Researcher: How does a nanobody hold on to a helical surface where oily and aromatic side chains, which favor burial, lie beside charged ones that need water or a partner? The target is a CID domain-containing protein from Bilateria.

Target sequence: MEAVNAFNQELFSLMEMKPPISRAKMILITKAAIKAIKLYKHVVQIVEKFIKKCKPEYKIPGLYVIDSIVRQSRHQFGTDKDVFGPRFCKNITATFQYLYLCPSEDKV

Starting nanobody: EVQLVESGGGQVETGGSLRLSCQASGSIEDALLLAWFRQRPGKEREFVATIIPTLDVTTYGSSVKGRFTISRDNAKSTVYLQMNSLKPEDTAVYYCYAIQKFKESWGQGTQVTVSS

Modeller: All structures and binding effects here come from computation, not measurement. Numbering runs sequentially along each chain, without an antibody scheme.

Researcher: The first trial is Y97E in the binder's CDR3, where the tyrosine grazes target L99. Does it enhance predicted binding?

Modeller: No, it reduces it sharply. E97 packs against target Y100 and hydrogen-bonds to it, so the contacts don't explain the loss. The starting design stays.

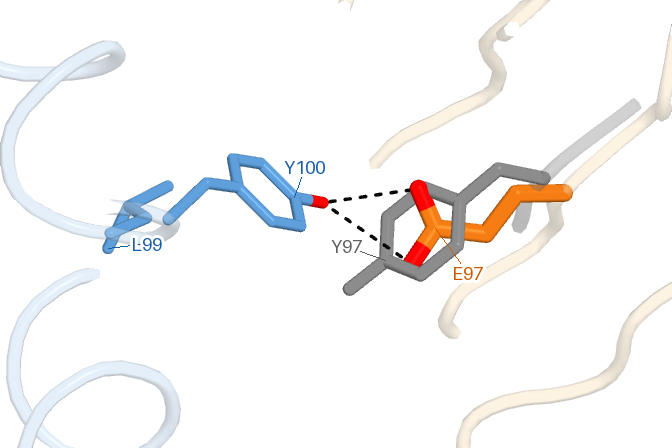
Y97E near target L99 and Y100, with the old side chain gray, the new one orange and target residues blue. These views use one predicted model apiece and draw its polar contacts as dashes; a bond that most other predictions lack is treated as absent in the text.

Researcher: Next come T50Y in CDR2 and I99M and E104L in CDR3. T50 rests on target F96, I99 on I60 and Y64, and E104 brushes I60. How does predicted affinity compare?

Modeller: It falls far short of the starting design. All three new side chains find hydrophobic partners, but the pose shifts and M99 trades target Y64 for L99. Extra bulk may unseat the binder, though no single change can be blamed.

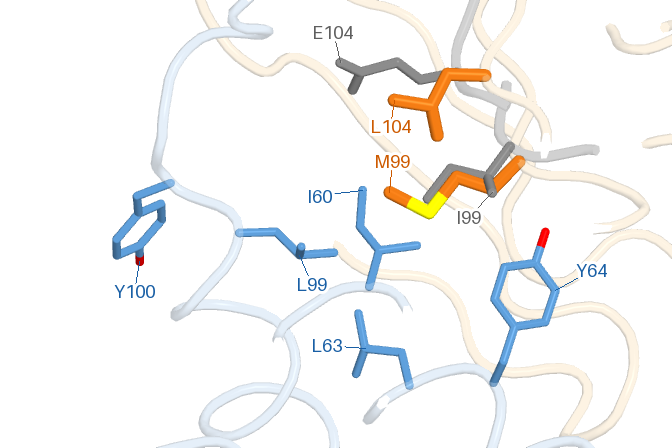
I99M and E104L with target I60, L63, Y64, L99 and Y100.

Researcher: In CDR1, L32 lies against target L63, Y64 and D67. What's the likely effect of L32R?

Modeller: Likely no real change, so leucine stays. Arginine keeps those contacts and forms a salt bridge with D67, but approaches the target's positive R71. Attraction and repulsion may cancel.

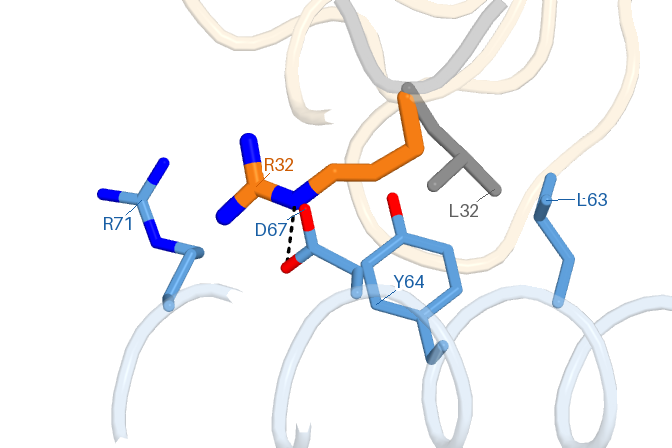
L32R with target L63, Y64, D67 and R71.

Researcher: Does L32W, at that same spot, show enhanced affinity in the predictions?

Modeller: No, greatly diminished, with no reliable placement of the binder. Perhaps the site accepts flexible leucine or arginine but cannot fit a broad, rigid ring.

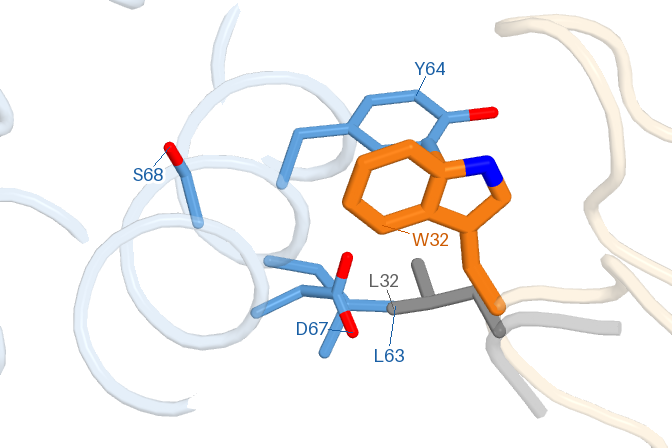
L32W with target L63, Y64, D67 and S68.

Researcher: Now T50K, T59L and Y97S. T50 contacts target F96, T59 in CDR2 skims I92 and T93, and Y97 grazes L99. Is this variant predicted to bind less or more avidly?

Modeller: Less avidly. The pose moves, K50 hardly reaches target F96, and binder L33 loses it. L59 adds nothing, and S97 has no stable partner. Looser packing around F96 is a plausible shared cause.

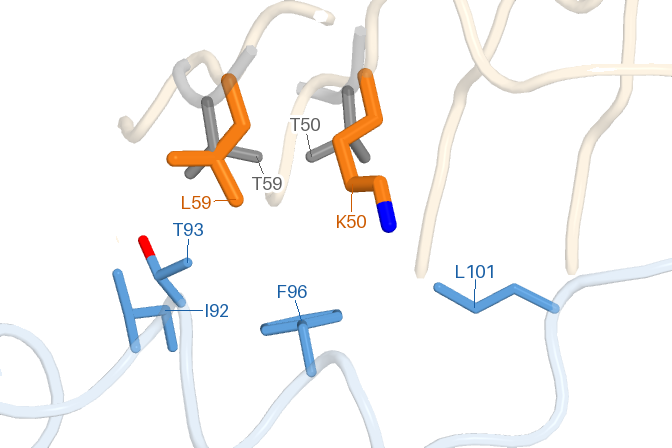
T59L and T50K with target I92, T93, F96 and L101.

Researcher: I52 in CDR2 sits against target I92. Weaker or stronger: the modelled binder with I52D?

Modeller: Much weaker, and its position becomes uncertain. Aspartate would probably have to shed water beside a hydrocarbon that offers its charge nothing in return.

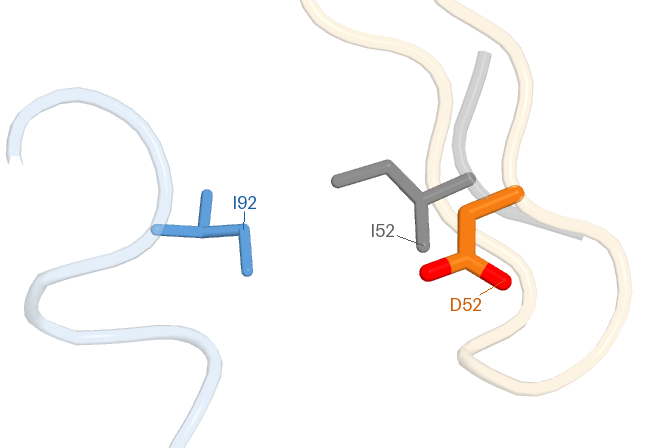
I52D beside target I92.

Researcher: Q100 in CDR3 makes only glancing contact with target Y64. Does Q100R enhance predicted binding?

Modeller: No, it reduces it. Arginine touches Y64 just as lightly, so the contacts leave this unexplained.

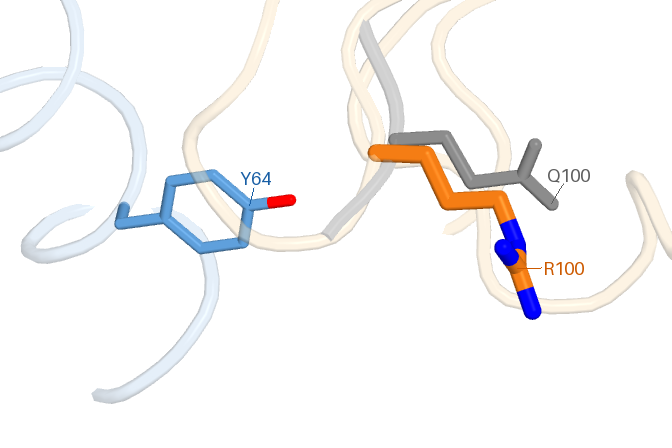
Q100R beside target Y64.

Researcher: L55 in CDR2 nestles among target V70, G85, C89 and I92. How does L55R compare in predicted affinity?

Modeller: It falls far short, with no dependable pose. That largely nonpolar pocket likely suits a compact leucine much better than a long, charged arginine.

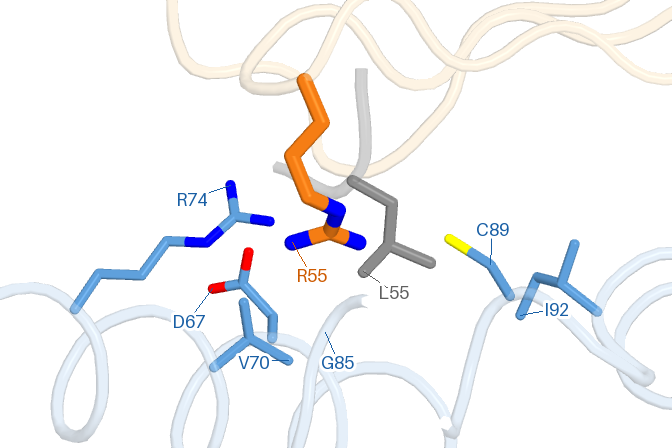
L55R laid onto the earlier design's pose, with target D67, V70, R74, G85, C89 and I92.

Researcher: What's the likely effect of L33N, Y97L and I99T together? L33 in CDR1 leans on target F96, Y97 brushes L99, and I99 covers I60 and Y64.

Modeller: Likely a large loss in binding, and no convincing complex emerges. Making two hydrophobic contacts polar could account for it, but the changes aren't separated. The starting design is still the best design so far.

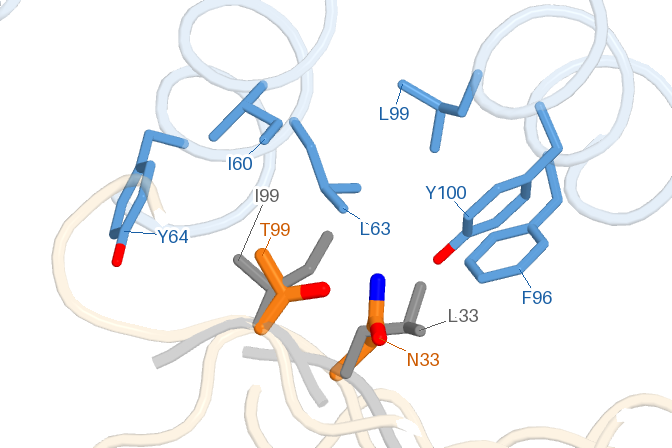
I99T and L33N with target I60, L63, Y64, F96, L99 and Y100.

Researcher: Back to I52, which touches target I92. Does I52F show enhanced predicted affinity?

Modeller: Yes, enhanced, and it becomes the best design so far. The ring keeps I92 and also reaches target F96, although binder T54 stops packing against D67. Spanning two hydrophobic residues probably buries more oily surface.

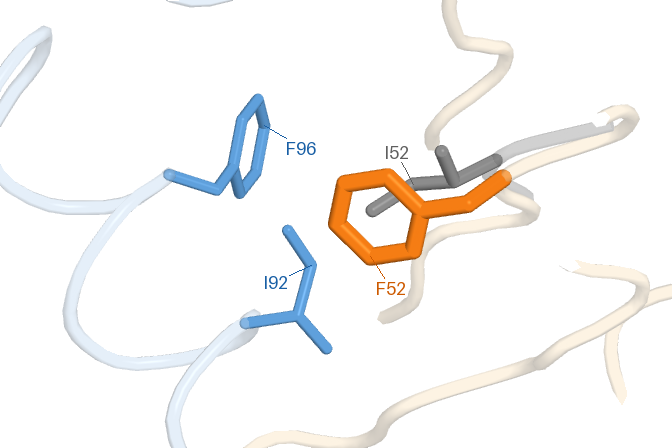
I52F with target I92 and F96.

Researcher: On that design come L33P, Y97H and K101D. L33 contacts target F96, Y97 now packs and hydrogen-bonds with Y100, and the backbone of K101 in CDR3 bonds to Y64. Less or more avid binding in the model?

Modeller: Far less avid. Those contacts all persist, and binder F102 gains target P61, so they don't reveal why. Proline's backbone constraint or the charge reversal might contribute.

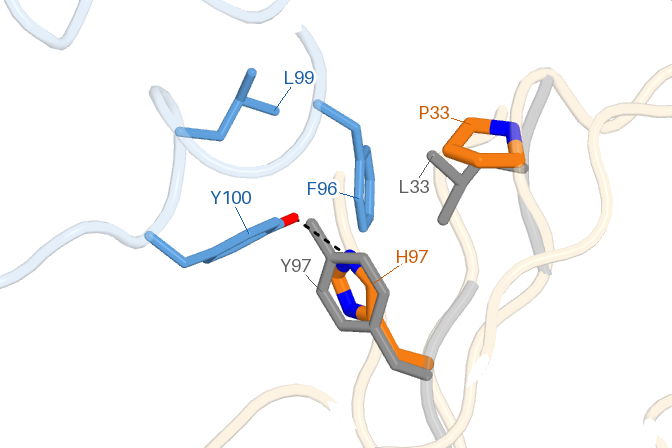
Y97H and L33P with target F96, L99 and Y100.

Researcher: Weaker or stronger in the predictions: L34V, P53I and E104P? L34 in CDR1 and P53 in CDR2 have no steady partner, while E104 skims target I60.

Modeller: Stronger, so all three join I52F in the best design so far. P104 settles on target I60, binder F102 on P61, and binder W106 on V108. V34 and I53 still make no lasting contact. Proline may steady CDR3 while removing a charge beside I60, but the credit belongs to the set.

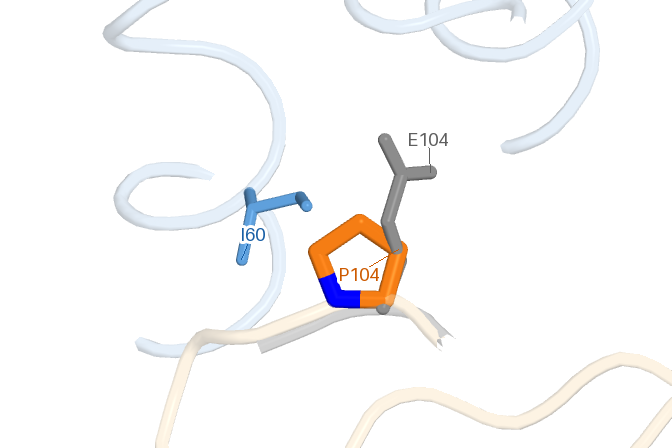
E104P beside target I60.

Researcher: L33 still rests on target F96. Does L33M enhance predicted binding?

Modeller: No, it reduces it. Methionine keeps that contact, but binder T50 loses its own with F96. Branched leucine may organize this cluster better.

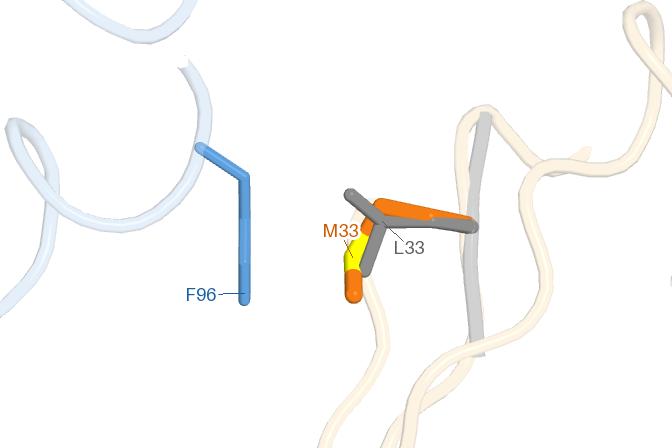
L33M beside target F96.

Researcher: Now L32H, L55G and F102K. L32 touches target L63, Y64 and D67, and L55 fills the pocket by C89. F102 in CDR3 lies on M26, P61 and Y64, with a backbone hydrogen bond to Y64. How does predicted affinity compare?

Modeller: It falls far short of the best design so far, without a credible pose. Three hydrophobic anchors go at once, and their individual costs are unknown.

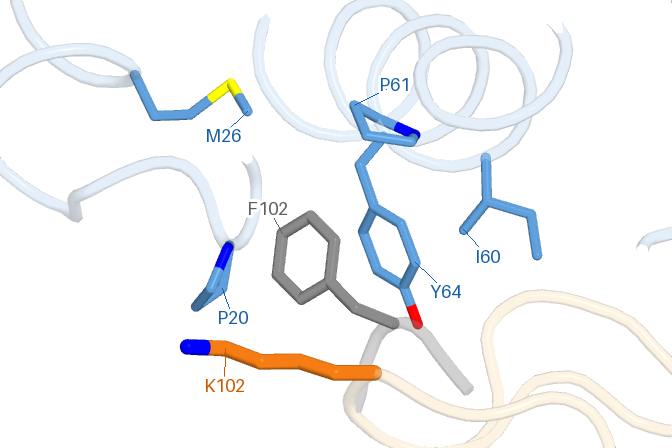
F102K, with the variant laid onto the earlier design's pose, near target P20, M26, I60, P61 and Y64.

Researcher: What's the likely effect of T50Q, L55M and I99F? T50 meets target F96, L55 occupies its pocket, and I99 covers I60 and Y64.

Modeller: Likely a large loss. F99 keeps both partners, but M55 retains only C89 and Q50 scarcely reaches F96. The binder shifts, its L33 leaving F96 and its framework F37 leaving F96 and Y100. This suggests shape matters as well as hydrophobicity.

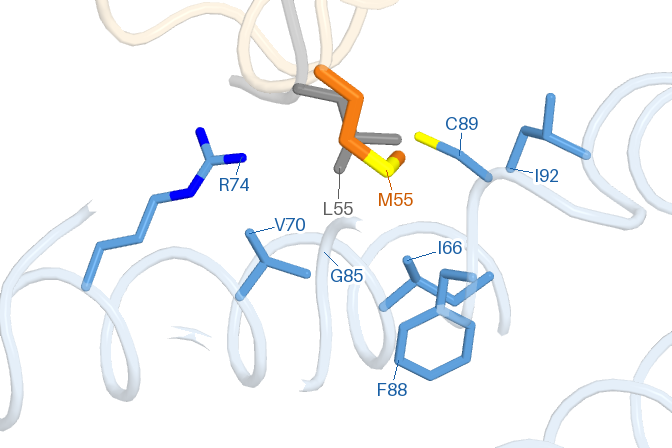
L55M with target I66, V70, R74, G85, F88, C89 and I92.

Researcher: Y97 now packs against target F96. In this setting, does Y97E show enhanced predicted affinity?

Modeller: No, greatly diminished again. Glutamate finds no steady partner, binder F37 and F47 lose F96, and P104 loses I60, despite new contacts elsewhere. The tyrosine may support the surrounding aromatic cluster, which could also explain the first trial.

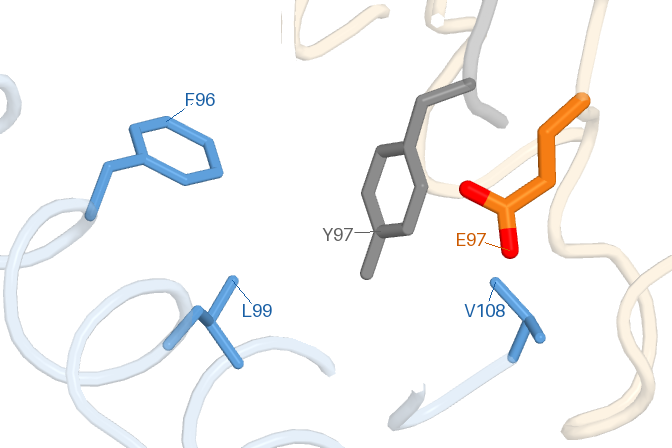
Y97E with target F96, L99 and V108.

Researcher: F102 holds target M26, P61 and Y64. Is F102V predicted to bind less or more avidly?

Modeller: Less avidly. Valine touches only target P20, and the backbone bond to Y64 disappears. It is probably too short to span the ring's patch.

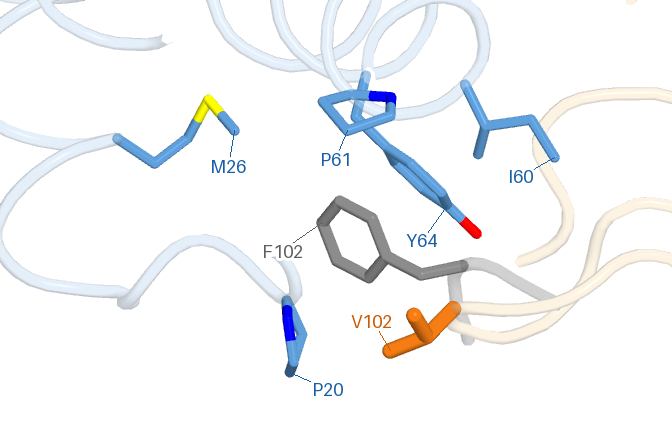
F102V with target P20, M26, I60, P61 and Y64.

Researcher: Which design is best overall?

Modeller: The one carrying L34V, I52F, P53I and E104P. It is predicted to bind far better than the start, with a confidently modelled interface.

Final sequence: EVQLVESGGGQVETGGSLRLSCQASGSIEDALLVAWFRQRPGKEREFVATIFITLDVTTYGSSVKGRFTISRDNAKSTVYLQMNSLKPEDTAVYYCYAIQKFKPSWGQGTQVTVSS

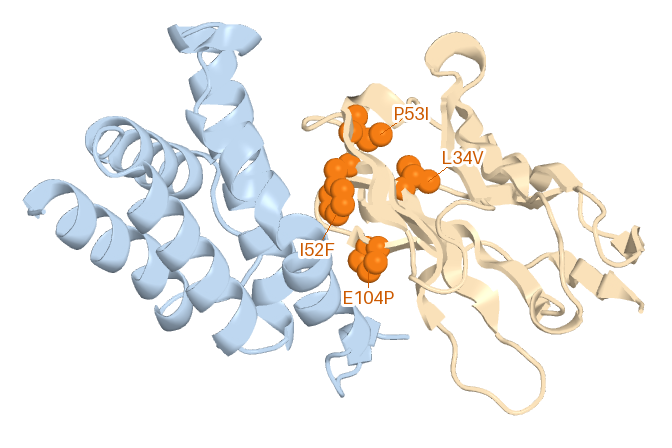
The final complex, with the target pale blue, the binder pale orange and side chains that differ from the start as orange spheres.

Researcher: What does this target want from a binder?

Modeller: The predictions favor close hydrophobic packing around target F96, supplied by binder L33, F37, F47, a small T50 and aromatic rings at 52 and 97. They favor leucine at 55 for the pocket by target C89. Around target I60, P61 and Y64, the preferred binder has I99, a phenylalanine at 102, and P104 as part of its three-change set. Hydrogen bonds from binder T54 to target D67 and R74, and from the CDR3 backbone to Y64, complete the interface.

Binder position 32, at the polar edge, tolerates leucine or arginine. The predictions argue against tryptophan there, methionine at 33, arginine at 100, valine at 102, and the charges tried at 52, 55 and 97. Larger side chains at 50 and 99 also look unpromising, though they appear only in combinations.